Nanobody substitutions against an antibiotic biosynthesis monooxygenase

The target was an antibiotic biosynthesis monooxygenase from Actinomycetota, possibly a single domain of it.

Target sequence: MLQDRRSTLMARPGLVIQFKTKPDTAEQFNDILVRALEHVEAEAGTRPWLTLRAEQDPTVFFLVDLFDDEDARNAHLGGAAAELILGTGGDLLAEAPTPVPTTLVAGKAV

Starting nanobody (114 residues): DVQLQESGGGLVQAGGSLRLSCAASGSIDSFALVGWWRQAPGKEREFVARIIKGKKTRLADSVKGRFTISIDSAENTLALQMNRLKPEDTAVYYCFAIYLGSYWGQGTQVTVSS

Predicted structure:
């Protein structure tokens, strides 16, 4: 019982995604990410969800998120936030996005 | 792990048509995104078309009205119908998918002669 629940909590899945926008679309992509937050707030199993913009290259963005379990990660990828980012947001990208599935090693809540 | 395999490339005269196909090892309807990118000689890879969640399609401005992207769920394939082809459409065409990670096919050559 406790061992099974601990194993589930220790195996928290995540995604790390890099985005590279076209030279003149970075602000529009930033706005897309801000808009996507409303959809993510409806996703109980997506927590945290962080979007970050590189300080030395404003066309580069990172998305880092964690999920309660594999079902939550799959649901997020099929959800409205992912659709907005990959769809309308995708039109603003110079490169195909590079999602990397991850497993939580360590973290500190904010 | 997702495997993608393109087919249907070849040599065609300007104004002609080709249909590309991409077979996937996993259920294509479960992918977050499937699409096509292309790379012409001496150029970077560029977006052509994609489908989000098997439903929402988008095409690059340069191919709108000439190309159509679709999924055949029964065959588990992604297709790109290319009509009114122009010499500038000459490129290697790559199938691309997002499931959990990103995956690329090996590419299929399309050559459009004048």
């Amino acid at each position: 019982m406790l061992q099974d629940r601990r194993s589930t909590l220790m195996a928290r899945p995540g995604l790390v995604i890099q985005f590279k926008t076209k030279p003149d679309t970075a602000e529009q992509f930033n706005d897309i990410l801000v808009r996507a937050l409303e959809h993510v707030e409806a996703e109980a199993g997506t927590r945290p969800w962080l979007t970050l913009r590189a300080e030395q290259d404003p066309t580069v963005f990172f998305l880092v998120d964690l999920f309660d379990d594999e079902d939550a990660r799959n649901a997020h990828l099929g959800g409205a936030a992912a659709e907005l980012i990959l769809g309308t947001g995708g039109d603003l990208l110079a490169e195909a996005p590079t999602p990397v599935p991850t497993t939580l090693v360590a973290g500190k809540a904010v | 792990d997702v495997q993608l395999q393109e087919s249907g490339g070849g040599l065609v005269q300007a104004g002609g048509s080709l249909r590309l196909s991409c077979a996937a090892s996993g259920s294509i309807d479960s992918f977050a995104l499937v699409g096509w990118w292309r790379q012409a000689p001496g150029k970077e890879r560029e977006f052509v078309a994609r489908i989000i969640k098997g439903k929402k399609t988008r095409l690059a401005d340069s191919v709108k009205g000439r190309f159509t992207i679709s999924i055949d769920s029964a065959e588990n394939t992604l297709a790109l119908q290319m009509n009114r082809l122009k010499p500038e459409d000459t490129a290697v065409y790559y199938c691309f998918a997002i499931y959990l990670g990103s995956y690329w096919g090996q590419g299929t050559q399309v050559t459009v002669s004048s």

The site combined target helix residues between R73 and D91, the A94 to P99 loop, and strand residues L15 and P101. Numbering runs sequentially along each chain, not by an antibody scheme, and all substitutions were in the binder. Every structure and outcome here was computed, and none was measured.

The first mutant combined K56->R in CDR2 with L100->E in CDR3. K56 had formed a salt bridge with target E83, and L100 had rested against target R73 and P101. If tested, this mutant was expected to come out far behind the starting design. No reliable pose emerged to explain why, and the starting design was kept.

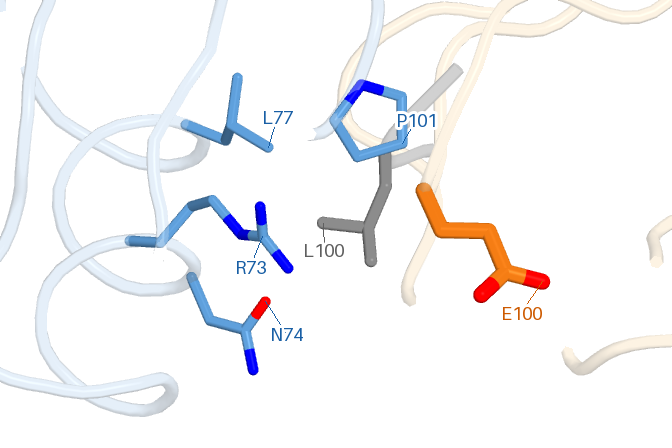
L100->E laid onto the earlier pose, with the old side chain gray, the new one orange, and target R73, N74, L77 and P101 blue. In every panel, a dashed line is a polar contact in that particular model; the discussion ignores those that don't recur across predictions.

K53->Y and F96->V came next. In CDR2, K53 had hydrogen-bonded to the target G78 backbone and paired with target E83; in CDR3, F96 had touched target A96. The predicted effect on binding was a large reduction. The pose was uncertain, and neither substitution could be singled out.

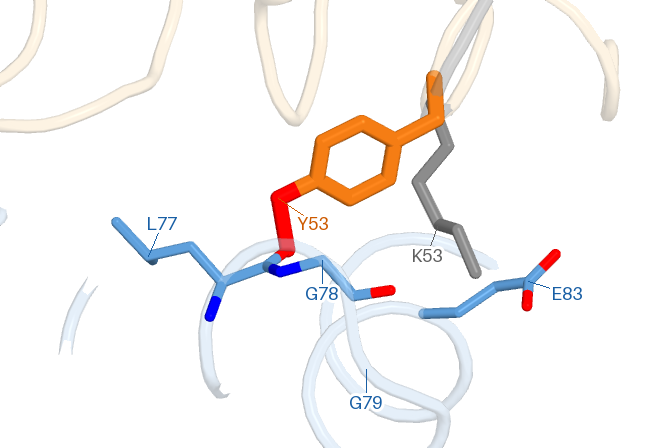
K53->Y with target G78 and E83.

K53->Y was then paired with R50->S, replacing a CDR2 arginine that bonded to the target's G87 backbone and D91 carboxylate. With these substitutions, affinity was predicted to fall. S50 made no lasting contact, Y53 touched only target G78, and binder K56 lost its salt bridge. The loss of polar links was the likely cost.

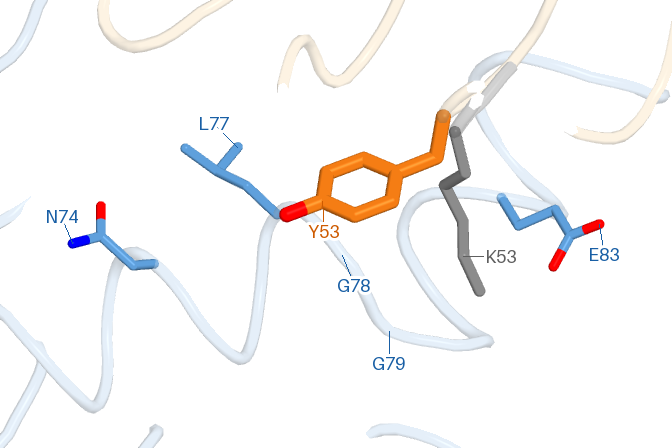
K53->Y with target N74, G78 and E83.

K53->R and G54->S changed the same lysine and a neighboring glycine that had no steady contact. This variant was predicted to bind more strongly than the starting design, and became the best design so far. R53 touched only target G78, but S54 hydrogen-bonded to target E83 and binder Y99 met target L77. These gains may have outweighed the lost lysine bonds and the loosening of binder R50.

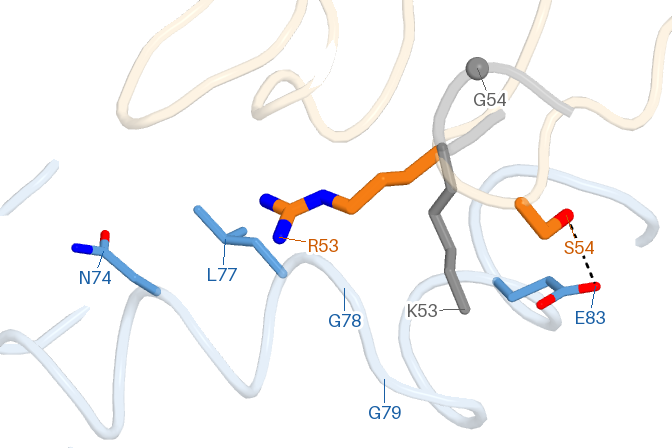
K53->R and G54->S with target G78 and E83.

The next mutant carried L33->A, I52->P and S54->Y. L33 in CDR1 had grazed target L86, I52 in CDR2 had covered target E83, L86 and G87, and S54 had bonded to target E83. Binding would probably be compromised, according to the prediction. P52 reached only target E83 and Y54 found no steady partner, losses that new backbone bonds from binder R50 apparently did not offset.

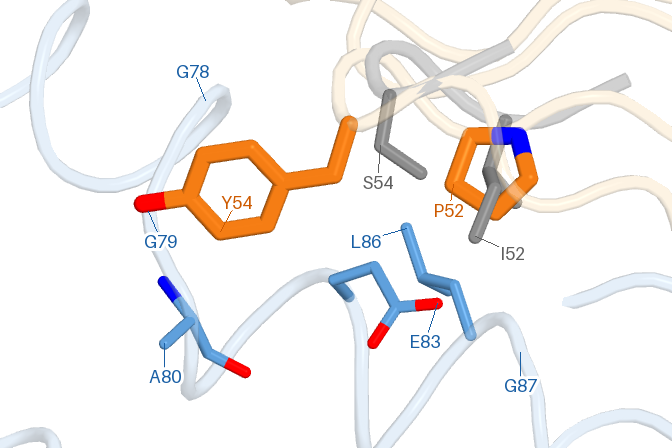
I52->P and S54->Y with target E83, L86 and G87.

A32->L, R53->Q and S102->T spanned all three CDRs. A32 had brushed target L77 and L86, R53 had touched target G78, and S102 had skimmed target P97 to P99. The set seemed to hurt modelled binding badly. Each new residue gained contacts, so the result was hard to explain, although binder S54 lost its bond to target E83.

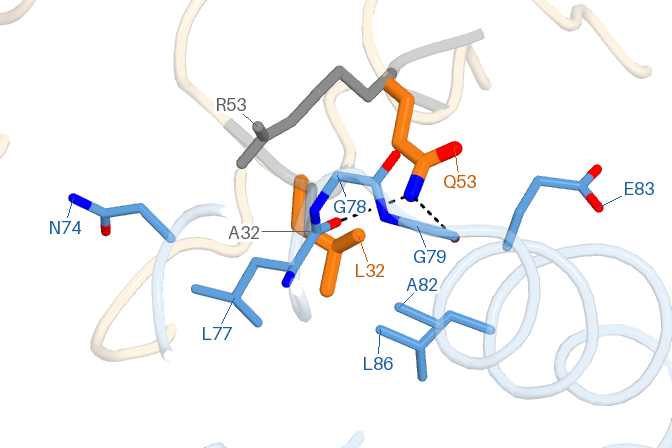
R53->Q and A32->L with target L77, G78, G79 and L86.

R50->V, I52->R and I98->W followed. R50 had been loosely engaged, I52 had lain on target E83, L86 and G87, and I98 in CDR3 had touched target P97. In a test, the mutant was expected to trail the best design so far by a wide margin. V50 had no steady contact, yet R52 paired with target E83 and W98 reached target I17, L77, L86 and P99. The contacts gave no clear reason for the drop.

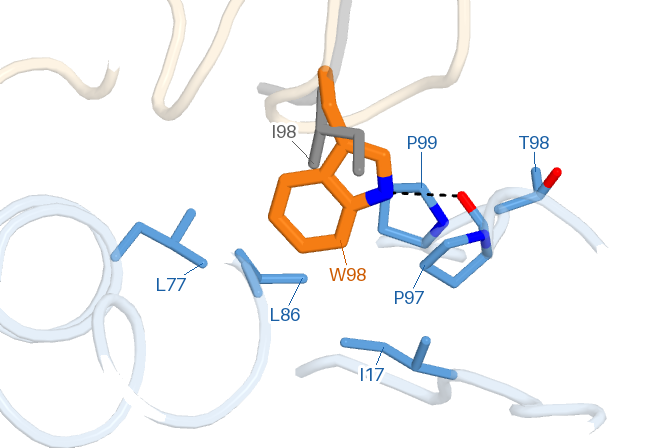
I98->W with target I17, L77, L86, P97 and P99.

R50->H and Y99->I replaced the arginine grazing target L86, G87 and D91 and the CDR3 tyrosine on target L77. The computed effect was a large reduction in binding. H50 touched target G87 and I99 scarcely reached target L77. Binder I52, S54 and I98 each lost an interaction, suggesting a wider shift in fit.

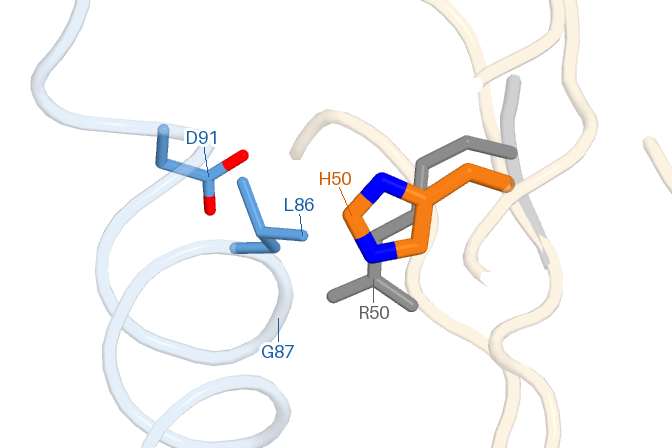
R50->H with target L86, G87 and D91.

I52->Y, R53->L and K56->L altered CDR2 where it met the target's E83, L86 and G87 patch, touched target G78, and formed a salt bridge with target E83. With all three, predicted affinity fell steeply. No dependable pose was found, but removing two positive charges near an acidic residue may have contributed.

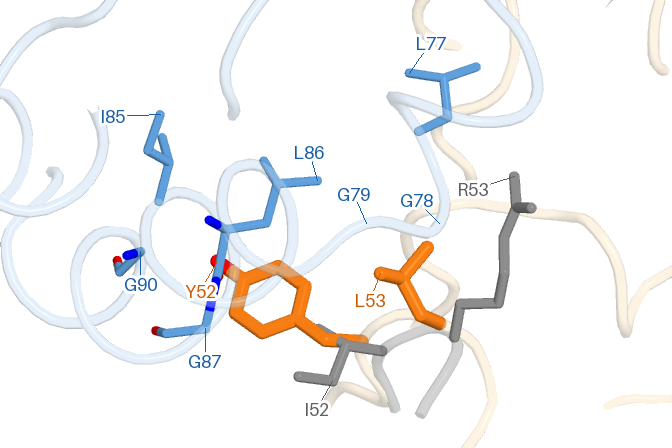
I52->Y and R53->L laid onto the earlier pose, with target G78, L86 and G87.

L100->K and S102->V changed the leucine on target R73 and P101 and the serine skimming the target loop. This variant was modelled as a much weaker binder than the best design so far. Its placement was uncertain, though a lysine near target R73 could have been repelled.

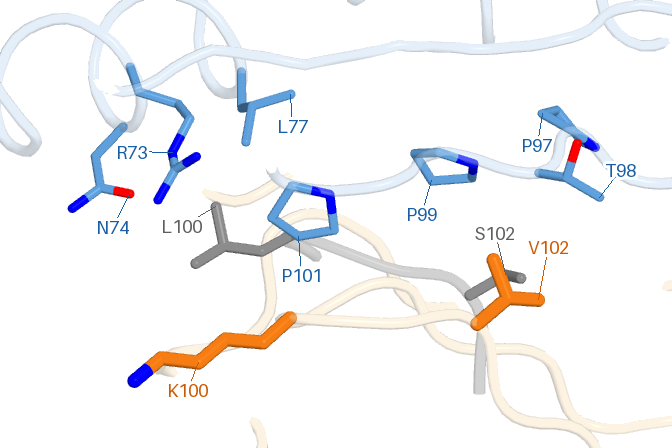
L100->K and S102->V with target R73, P99 and P101.

A32->I, R50->T and R53->L replaced two residues lightly touching target L86 and its surroundings, and one on target G78. Binding was predicted to be severely compromised. Without a trustworthy pose, the cause remained open.

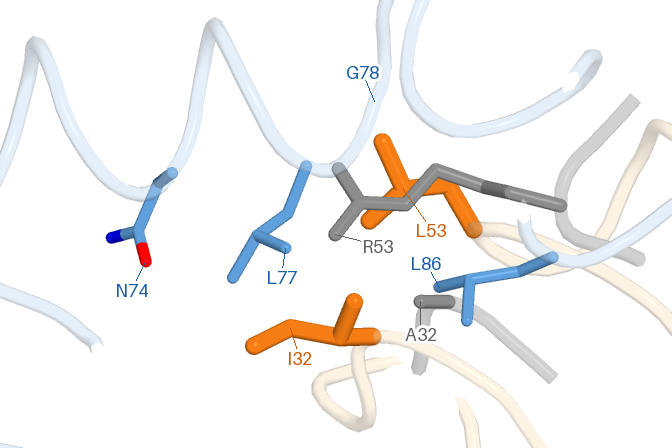
R53->L and A32->I with target L77, G78 and L86.

I52->L and Y99->N changed the isoleucine on target E83, L86 and G87 and the tyrosine on target L77. The pair seemed to help predicted binding and was carried forward. L52 held target L86 and G87, N99 only grazed target L77, and binder I98 gained target P99. The hydrophobic side chains may have settled better, though neither substitution was tried alone.

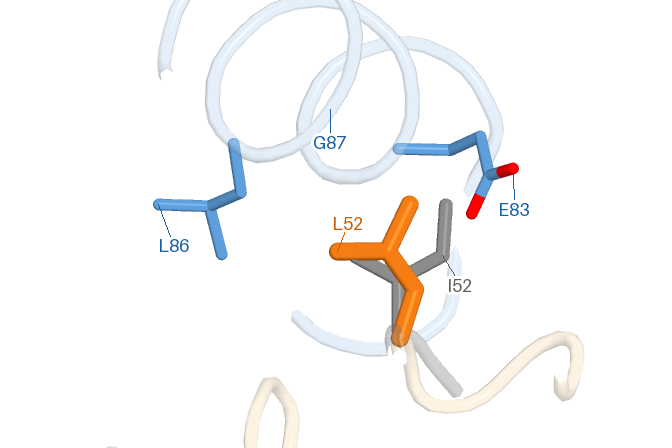
I52->L with target E83, L86 and G87.

I98->V and S102->E both faced the target loop, where I98 had touched target P97 and P99, and S102 target P99. If tested, the mutant was expected to land far behind the best design so far. V98 lost target P97, and E102 lay against target T98 instead. Reduced cover of the two proline rings was a plausible cause.

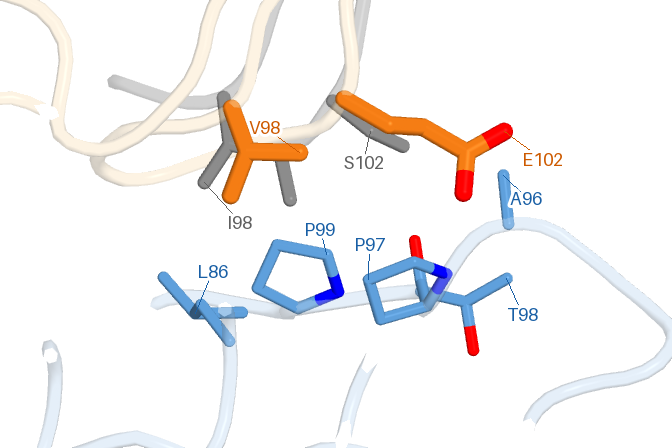
S102->E and I98->V with target P97, T98 and P99.

L52->F and L100->I replaced the leucines on target L86 and G87 and on target R73 and P101, respectively. The predicted effect was a reduction in binding. F52 added target E83 and I100 kept the same partners. Binder R58 lost its close packing against target D91, but otherwise the contacts explained little.

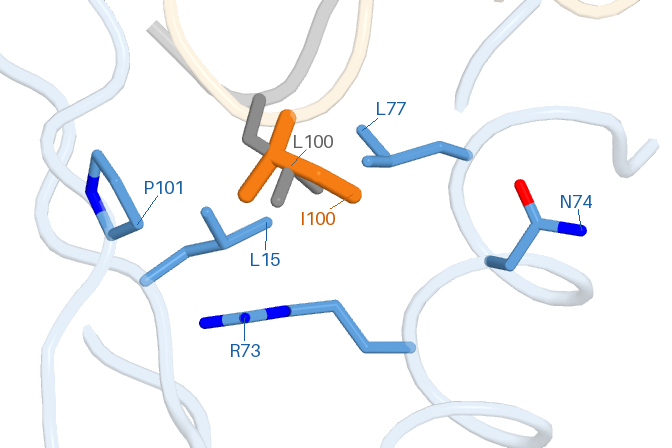
L100->I with target L15, R73 and P101.

R58->S, L100->E and S102->G came together. R58 in CDR2 had formed a salt bridge with target D91, L100 had touched target R73 and P101, and S102 target P99. With these substitutions, affinity was predicted to rise, and all three were kept. S58 only brushed target D91 and E100 retained target P101, while G102 made a backbone-to-backbone hydrogen bond with target P99. Binder R50 also regained its bond to target G87. Glycine may have let the two backbones approach, but its contribution was not isolated.

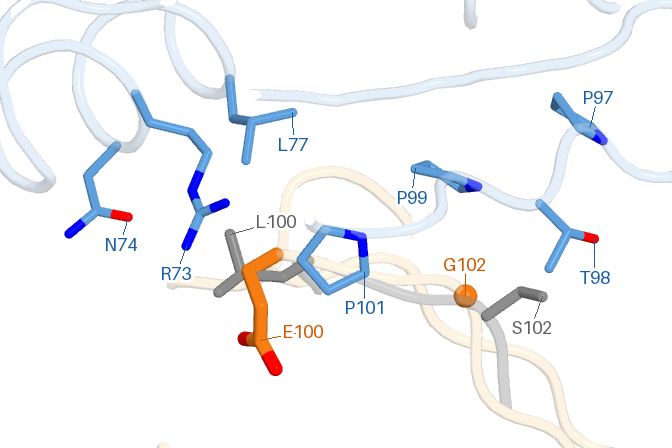
L100->E and S102->G with target R73, P99 and P101.

S54->K and G102->E changed the residues hydrogen-bonded to target E83 and P99. This variant was predicted to bind far more weakly than the best design so far. The pose was unresolved; longer side chains may have disrupted both close approaches.

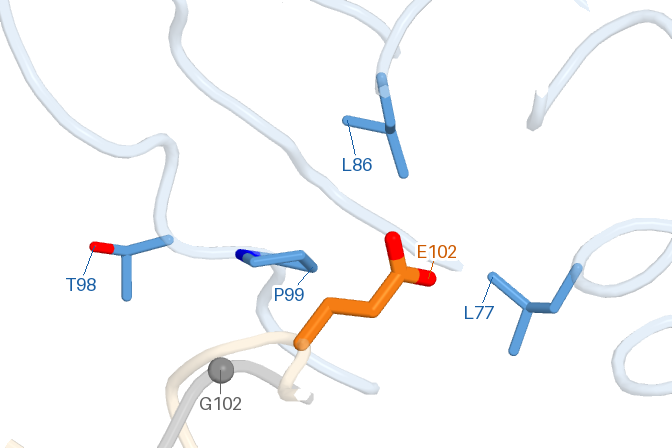
G102->E with target T98 and P99.

S58->V, I98->F and G102->F replaced the serine near target D91, the isoleucine on target L86, P97 and P99, and the glycine bonded to target P99. Modelled binding was heavily compromised. No reliable pose emerged, though two aromatic rings could have crowded the target loop.

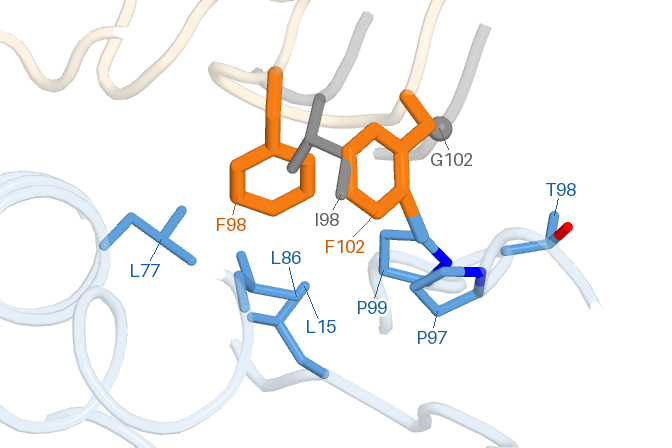
I98->F and G102->F with target L86, P97 and P99.

The best design overall carried I52->L, K53->R, G54->S, R58->S, Y99->N, L100->E and S102->G. It was predicted to bind far better than the starting design, with a confidently modelled interface.

Final sequence: DVQLQESGGGLVQAGGSLRLSCAASGSIDSFALVGWWRQAPGKEREFVARILRSKKTSLADSVKGRFTISIDSAENTLALQMNRLKPEDTAVYYCFAINEGGYWGQGTQVTVSS

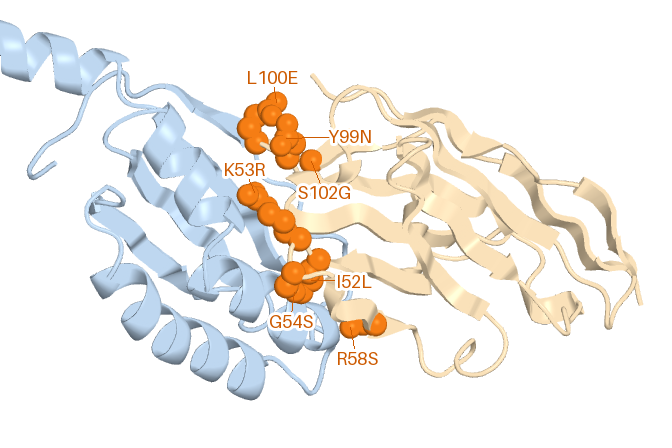
The final complex, with the target pale blue, the binder pale orange, and side chains that differ from the start as orange spheres.

On the target's helical surface, the predictions favored polar anchors beside modest hydrophobic side chains. Binder R50 bonded to the target's L86 and G87 backbone and paired with target D91, S54 bonded to target E83, and R53 lay on target G78. Binder A32, L33 and L52 together covered target L77 and L86. Along the target loop, the predictions favored binder I98 against the prolines, G102 for backbone pairing, and the aromatic W37, F96 and W104 around target A96. Binder E100, on target P101, appeared in both a favored and a disfavored mutant, so its own value was unclear.

The predictions disfavored combinations that replaced binder R50, removed the positive charge at binder position 53, enlarged S54 or G102, or exchanged I98. Proline, arginine and aromatic residues at binder position 52 also appeared only in disfavored mutants. Because substitutions always came in groups, these preferences remained inferences, and extra contacts alone did not ensure better predicted binding.